The binder covered a surface made up of its target's N-terminal tail, the strand that follows the tail, a second strand and one side of a helix. The target was a bacterial molybdopterin synthase sulfur carrier subunit, and the binder was an antibody Fv. Nothing was measured at the bench: all structures and outcomes here were computed by a predictive model.

Target sequence: MMSKIRTTIKFFASMKDAIGERERTVLLPEGSNVDYILKDLKNQYPKLAKMIDCSFIALNEEYALKHTLLKEGDSLAIIPPVSGG

Starting design: VH: EVKLQESGGGLVQPGGSMKLSCVASGFSLNFNFISWVRQSPEKGLEWVAEIAGGFPDIATHYAESVKGKFIISRDDSKSRLYLQMNSLRAEDTGIYYCVLQPTLEPDDGYWGQGTSVTVSS VL: DIQLTQSPAFMAASPGEKVTITCSVSSSVNSGFLHWYQQKSETSPKPWIYGTSNLQSGVPVRFSGSGSGTSYSLTISSMEAEDAATYYCQQNQYYPITFGGGTKLEIK

Modelled complex:
Amino acid sequence: MMSKIRTTIKFFASMKDAIGERERTVLLPEGSNVDYILKDLKNQYPKLAKMIDCSFIALNEEYALKHTLLKEGDSLAIIPPVSGG
Amino acid sequence: EVKLQESGGGLVQPGGSMKLSCVASGFSLNFNFISWVRQSPEKGLEWVAEIAGGFPDIATHYAESVKGKFIISRDDSKSRLYLQMNSLRAEDTGIYYCVLQPTLEPDDGYWGQGTSVTVSS
Amino acid sequence: DIQLTQSPAFMAASPGEKVTITCSVSSSVNSGFLHWYQQKSETSPKPWIYGTSNLQSGVPVRFSGSGSGTSYSLTISSMEAEDAATYYCQQNQYYPITFGGGTKLEIK
């Protein structure tokens, strides 16, 4: 049984600017879901919590729900909303 | 700075129980992979158990030799991990290390100093 | 379970000799999850090489690691007295996490 999986997180627009990275590869326990990553990011960047909550999430270029399971080699994009204000 | 410090070892009779503790500092217990690893002259380095994750659930895994006997747990508010060891036998004797498992990043992975467990009548 | 077999179990080398320690893995693992540890008497193992080939901070550049799949090695290009230790390989990609039996390296 695999203990860890690799996932690449891609940051776009204001998310990229705020974090200072275009992408990051992380290790996650097997059986992790999208929400695992989002909570980890909010723990690292508490001031970005609202931006993360409002972001469109794509897994391998397709819309993903928080409970969607991750697999080895997955790519997760975090795309914040366009600022209206 | 990452630090791991084990405690709670000692002498115990066969069939007895013992609880090991590991104080972890310099990192969050969430989102890391932390193991207990033991070492003996007879078996060398032997992985015992691992605790990882934090959402949706904490994941735990055990070596077959300790399933049903040992329980790994953590208390995030105290930055501590625990290994409850029950039904101890002579073959459980060894030095027990708390280990932060390496990841893909530089200078990841840390071992504590170890705590000695002797199971003898 | 994935078994790691180290060879040799014991060796001695003179100062300046090239040393190669091997780790044979019973089923293929990703090289990013194959690690090496150095342990000296009366101390805990120290992380030494991570992800097959990446030296931990403070590890002399005379050390290197290589391999893929089922065959991995740690090499010391020129043995020094301070390199005398036991070296262990580990995989942490699959449960149960497993270690090699160790290679005890002594200075002649």

Numbering runs sequentially along each chain, without an antibody scheme. At the start, heavy-chain F31 lay on the target helix, while heavy-chain F33, T103 and L104 and light-chain F33 gathered around target L27. Heavy-chain E50 formed a salt bridge with target K4, and CDR-L3 ran along the tail. Each mutant was built on and compared with the template, meaning the best design up to that point.

The first mutant carried heavy-chain F33Q, in CDR-H1, where the phenylalanine had rested against target K4, L27, L28 and P29. Predicted affinity following the swap, with the template as reference, decreased. The model could not place the mutant reliably on the target, and the swap was dropped. A polar amide was probably a poor substitute for a ring on this largely nonpolar patch.

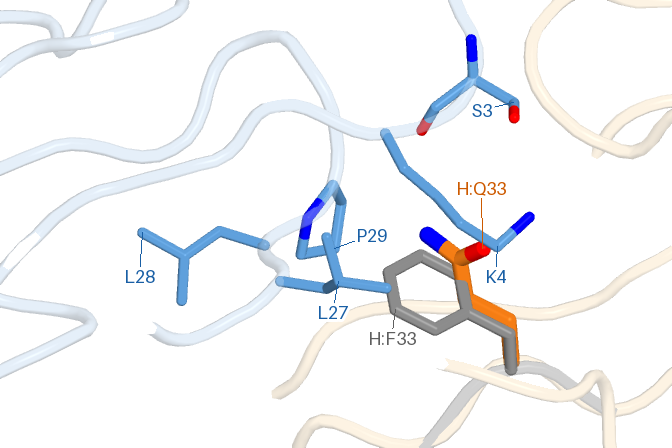
Heavy-chain F33Q is overlaid on the template's pose, with the old side chain in gray, the new one in orange and target S3, K4, L27, L28 and P29 in blue. Only one of the repeated predictions is pictured each time, with dashes for its possible hydrogen bonds; the discussion ignores those that don't recur across predictions.

Heavy-chain A52V changed a CDR-H2 alanine that had only grazed target P29. The swap was expected to raise affinity for the target, and this mutant became the template. Valine made fuller contact with that proline, so its two extra methyl groups likely filled a small space beside the nonpolar ring.

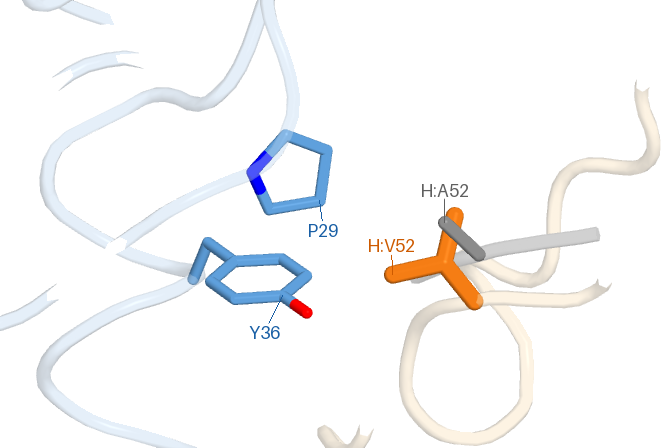
Heavy-chain A52V is shown with target P29 and Y36.

Heavy-chain S28N came together with light-chain Y94W. The CDR-H1 serine had brushed target N43, and the CDR-L3 tyrosine had lain against target M1 and M2. The pair was predicted to disfavor binding and was set aside. No dependable binding arrangement emerged. The larger indole may have fitted the tail poorly, but its effect could not be separated from that of the asparagine.

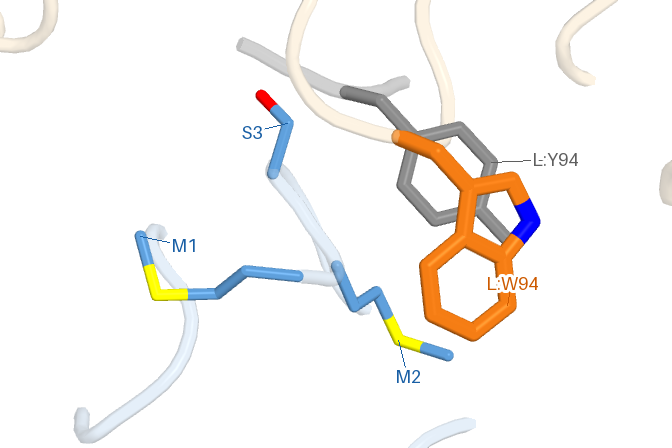
Light-chain Y94W is shown with target M1, M2 and S3.

Heavy-chain N30I replaced a CDR-H1 asparagine that just reached target N43. Modelled affinity after the swap was roughly maintained, and the template stayed as it was. Isoleucine made the same glancing contact, suggesting that this position was too peripheral for its polarity to matter much.

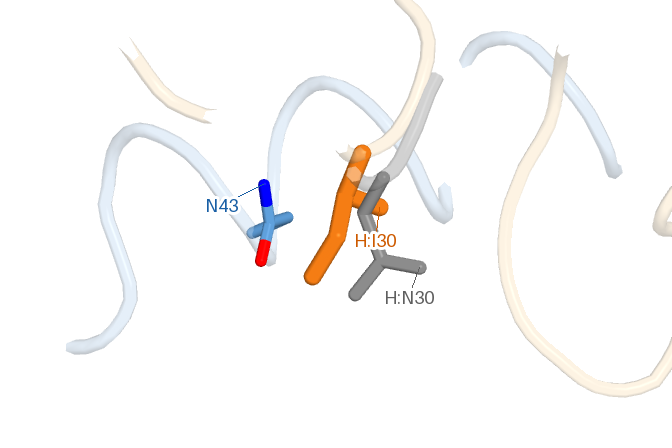
Heavy-chain N30I is shown beside target N43.

Light-chain Y94V and Y95M replaced two neighboring CDR-L3 tyrosines. The first had covered target M1 and M2. The second had leaned on target M1 and S3, with a backbone-to-backbone hydrogen bond to the methionine and another hydrogen bond to the serine. These swaps were expected to lower affinity sharply, and neither was kept. The mutant's position on the target was uncertain. Losing both rings plausibly removed a broad support for the tail, although the share of each swap was unknown.

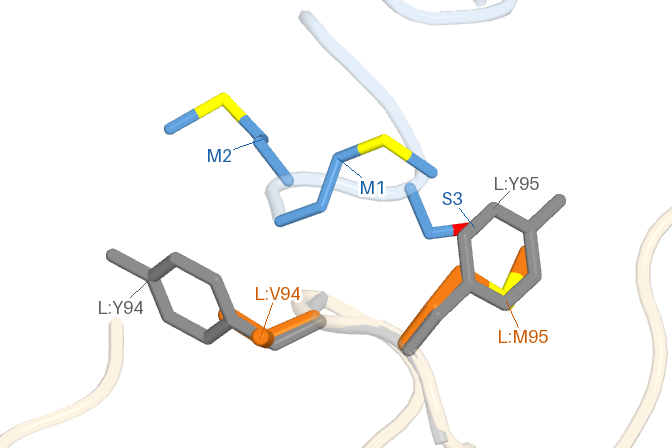
Light-chain Y94V and Y95M are overlaid on the template's pose beside target M1, M2 and S3.

Heavy-chain F33L put a leucine where the ring had met target K4, L27, L28 and P29. In the prediction this strongly disfavored binding, and the template was retained. The model settled on no trustworthy complex. Since leucine is also nonpolar, hydrophobicity alone seemed insufficient here, and the reach and flat face of phenylalanine probably mattered.

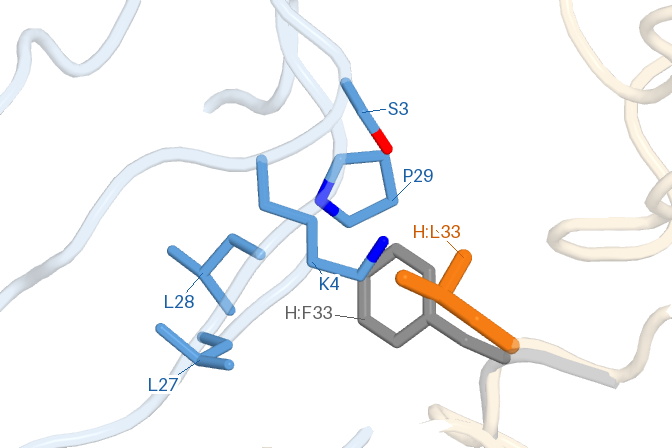
Heavy-chain F33L is overlaid on the template's pose among target S3, K4, L27, L28 and P29.

Another mutant combined heavy-chain F31S with light-chain Y95L. The CDR-H1 phenylalanine had sat on Y36, K39, D40 and N43 of the target helix, while the tyrosine had held target M1 and S3. Computed affinity fell far below that of the template, and the pair was discarded. New contacts could not be assigned with confidence. Removing aromatic cover from two separate parts of the interface was a likely cause, though either swap could have dominated.

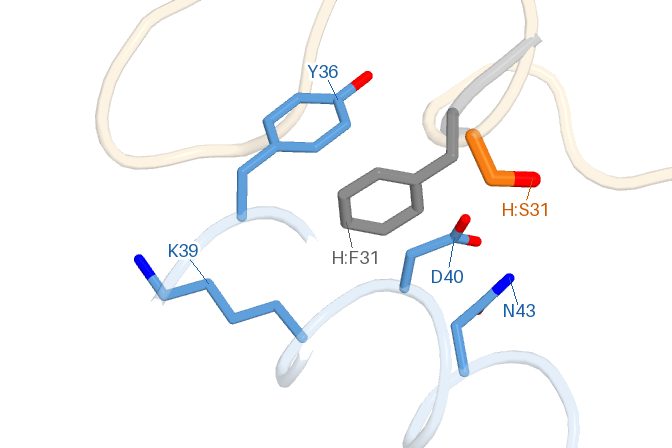
Heavy-chain F31S is overlaid on the template's pose against target Y36, K39, D40 and N43.

Heavy-chain F33V and light-chain Y94Q replaced, respectively, the ring on target K4, L27, L28 and P29 and the ring on target M1 and M2. Together they were expected to lower affinity greatly, and they were not carried forward. The model gave no reliable placement. Valine's short reach would fit the earlier results at heavy-chain position 33, but the light-chain glutamine may also have contributed.

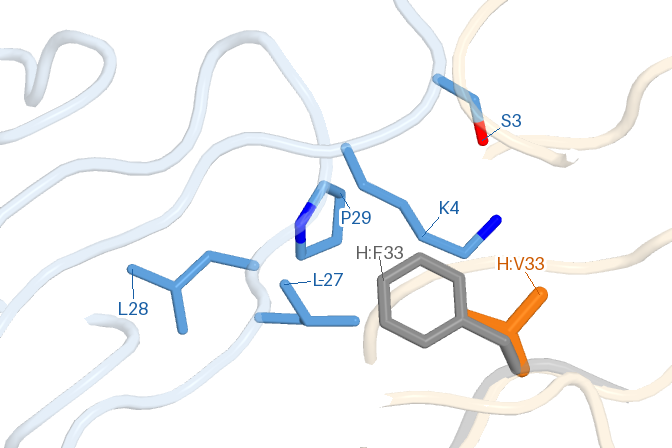
Heavy-chain F33V is overlaid on the template's pose with target S3, K4, L27, L28 and P29.

Heavy-chain P56D and T103S were made together. The CDR-H2 proline had skimmed target K39, and the CDR-H3 threonine had pressed against target L27. The combination was predicted to favor binding, and both swaps joined A52V in the template. The aspartate formed a salt bridge with target K39, the serine stayed against target L27, and heavy-chain F55 gained contact with target K39 and N43. Charge pairing, or a loop freed from proline's constraint, may have improved the fit to the helix, but neither swap was tested alone.

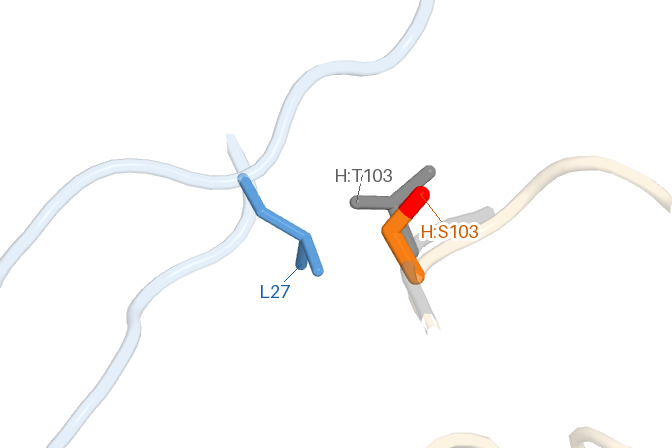
Heavy-chain T103S is shown beside target L27.

Heavy-chain F33R introduced arginine in place of the ring lying on target K4, L27, L28 and P29. Relative to the updated template, predicted affinity decreased steeply, and phenylalanine was retained. The bound arrangement was again unresolved. A positive charge near target K4 may have added a penalty, but the simplest reading across glutamine, leucine and arginine was that none reproduced the ring's fit.

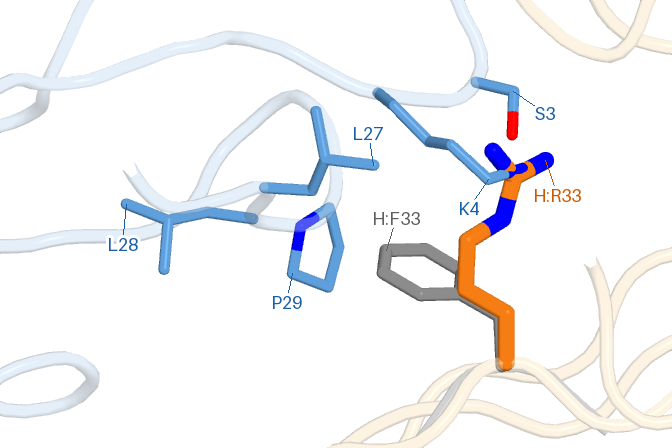
Heavy-chain F33R is overlaid on the template's pose next to target S3, K4, L27, L28 and P29.

Heavy-chain G53F added a ring at a CDR-H2 glycine that had lightly touched target Y36. The swap was expected to lower affinity and was left out. The phenylalanine found no consistent partner on the target. Heavy-chain D57 also lost its contact with target Y36 and its salt bridge to target K39, and heavy-chain F31 lost touch with target N43. The added bulk, or the loss of glycine's backbone freedom, probably shifted the loop against the helix.

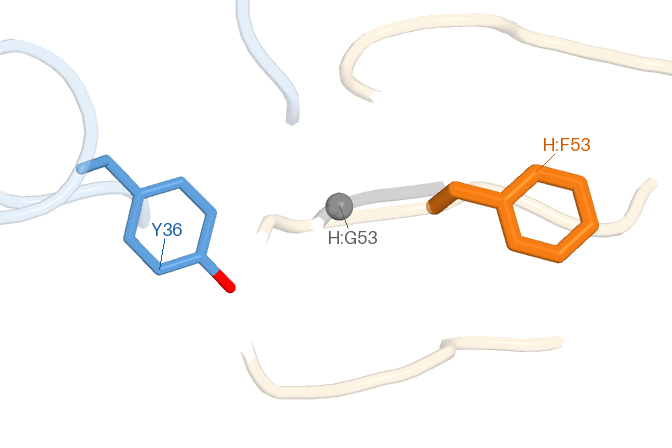
Heavy-chain G53F is shown with target Y36.

Heavy-chain G109I altered a CDR-H3 glycine that had made no lasting contact with the target. In the model it strongly favored binding, and the mutant became the template. The isoleucine made no lasting contact either, but other residues rearranged. Heavy-chain Q101 came to rest on target L27, and heavy-chain S103 gained hydrogen bonds to that leucine's backbone, including a backbone-to-backbone one. Meanwhile heavy-chain F55 left target N43, heavy-chain L104 left target T25, and the salt bridge from heavy-chain D56 to target K39 disappeared. The effect was presumably indirect, with a branched residue steering CDR-H3 toward a shape that paired with the target strand.

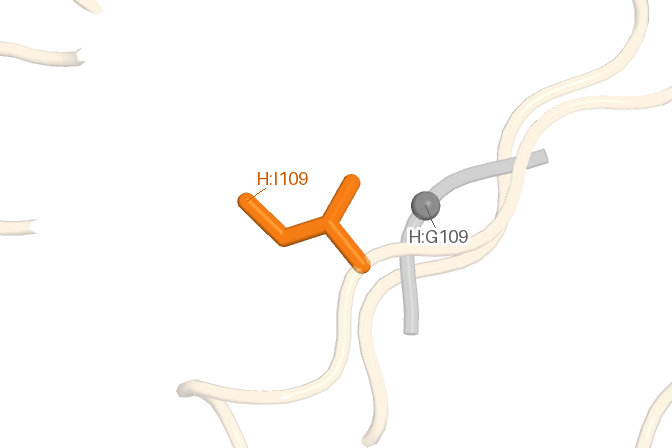
Heavy-chain G109I is shown with no target residue near enough to draw.

Heavy-chain F31Q placed an amide where the ring had covered target Y36, K39, D40 and N43. Computed affinity decreased against the template, so the swap was not adopted. Glutamine still lay against target Y36, K39 and D40 and formed hydrogen bonds with target Y36 and N43, while heavy-chain E105 gained one to target Q44. These bonds apparently did not make up for the ring, perhaps because polar groups must give up bonds to water to form them.

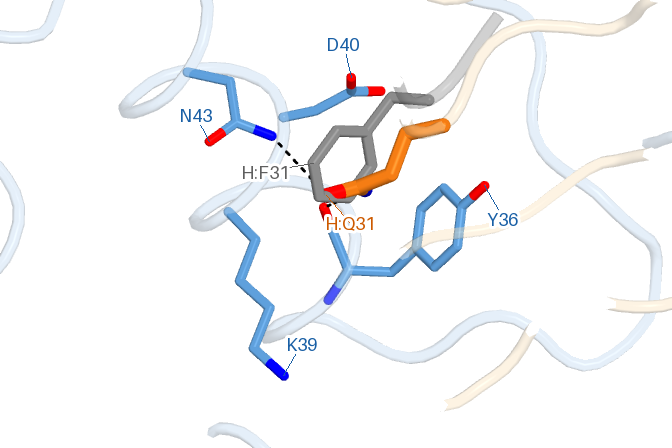
Heavy-chain F31Q is shown against target Y36, K39, D40 and N43.

Heavy-chain P106Y replaced a CDR-H3 proline that had nestled against target V26 and L27. The swap was expected to leave affinity essentially intact, and the template kept its proline. Tyrosine contacted target R6, T25 and L27 and made a backbone-to-backbone hydrogen bond with the threonine. Heavy-chain E105 gained a salt bridge to target R24, and light-chain F33 reached target E72. The contacts did not explain why these additions brought no net gain.

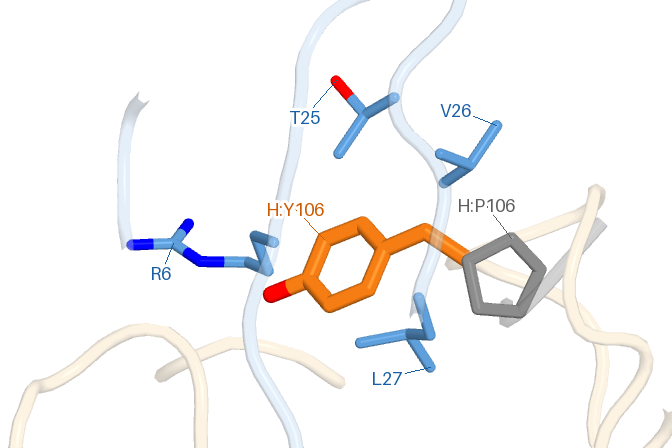
Heavy-chain P106Y is shown with target R6, T25, V26 and L27.

Heavy-chain F31Y added a hydroxyl to the ring on target Y36, K39, D40 and N43. Its predicted influence on binding was about neutral, and the template was unchanged. Tyrosine lay against the same residues. Taken with the glutamine result, this suggested that the aromatic ring was the useful feature and that the hydroxyl was simply tolerated.

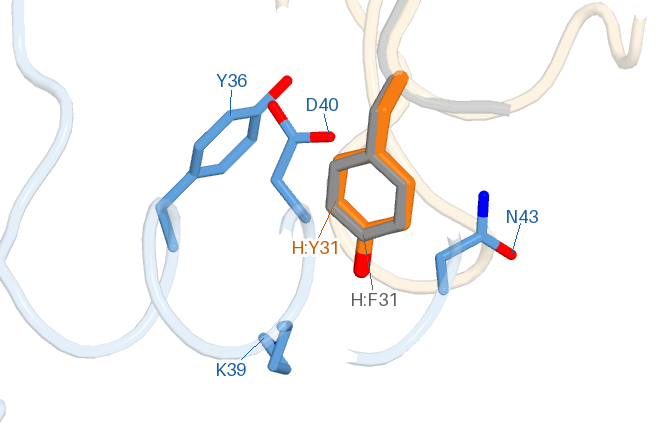
Heavy-chain F31Y is shown against target Y36, K39, D40 and N43.

The best design overall carried heavy-chain A52V, P56D, T103S and G109I, with the light chain unchanged. It was predicted to bind far better than the starting design, and its interface was modelled with confidence.

Final design: VH: EVKLQESGGGLVQPGGSMKLSCVASGFSLNFNFISWVRQSPEKGLEWVAEIVGGFDDIATHYAESVKGKFIISRDDSKSRLYLQMNSLRAEDTGIYYCVLQPSLEPDDIYWGQGTSVTVSS VL: DIQLTQSPAFMAASPGEKVTITCSVSSSVNSGFLHWYQQKSETSPKPWIYGTSNLQSGVPVRFSGSGSGTSYSLTISSMEAEDAATYYCQQNQYYPITFGGGTKLEIK

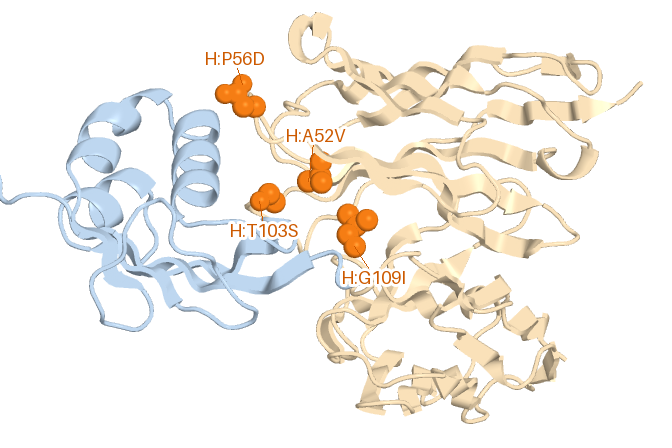
The whole final complex is shown with the target in pale blue, the binder in pale orange and the side chains that differ from the start as orange spheres.

For this target, the predictions favored aromatic cover on the strands, helix and tail. That meant phenylalanine at heavy-chain 33, over target K4 and L27 to P29, and phenylalanine or tyrosine at heavy-chain 31, on the helix. It also meant keeping light-chain Y94 and Y95 along the tail, although these were only changed in double mutants. Valine at heavy-chain 52 suited target P29, and isoleucine at heavy-chain 109 appeared to help CDR-H3 bond to the backbone of target L27. Heavy-chain D56 and S103 were favored as a pair, and the salt bridge from heavy-chain E50 to target K4 was present at start and finish but never tested.

Heavy-chain positions 30 and 106 each tolerated a swap without benefit. The predictions argued against a bulky ring in place of heavy-chain G53, and against trading the interface aromatics for aliphatic, polar or charged side chains, even where the replacement offered new hydrogen bonds.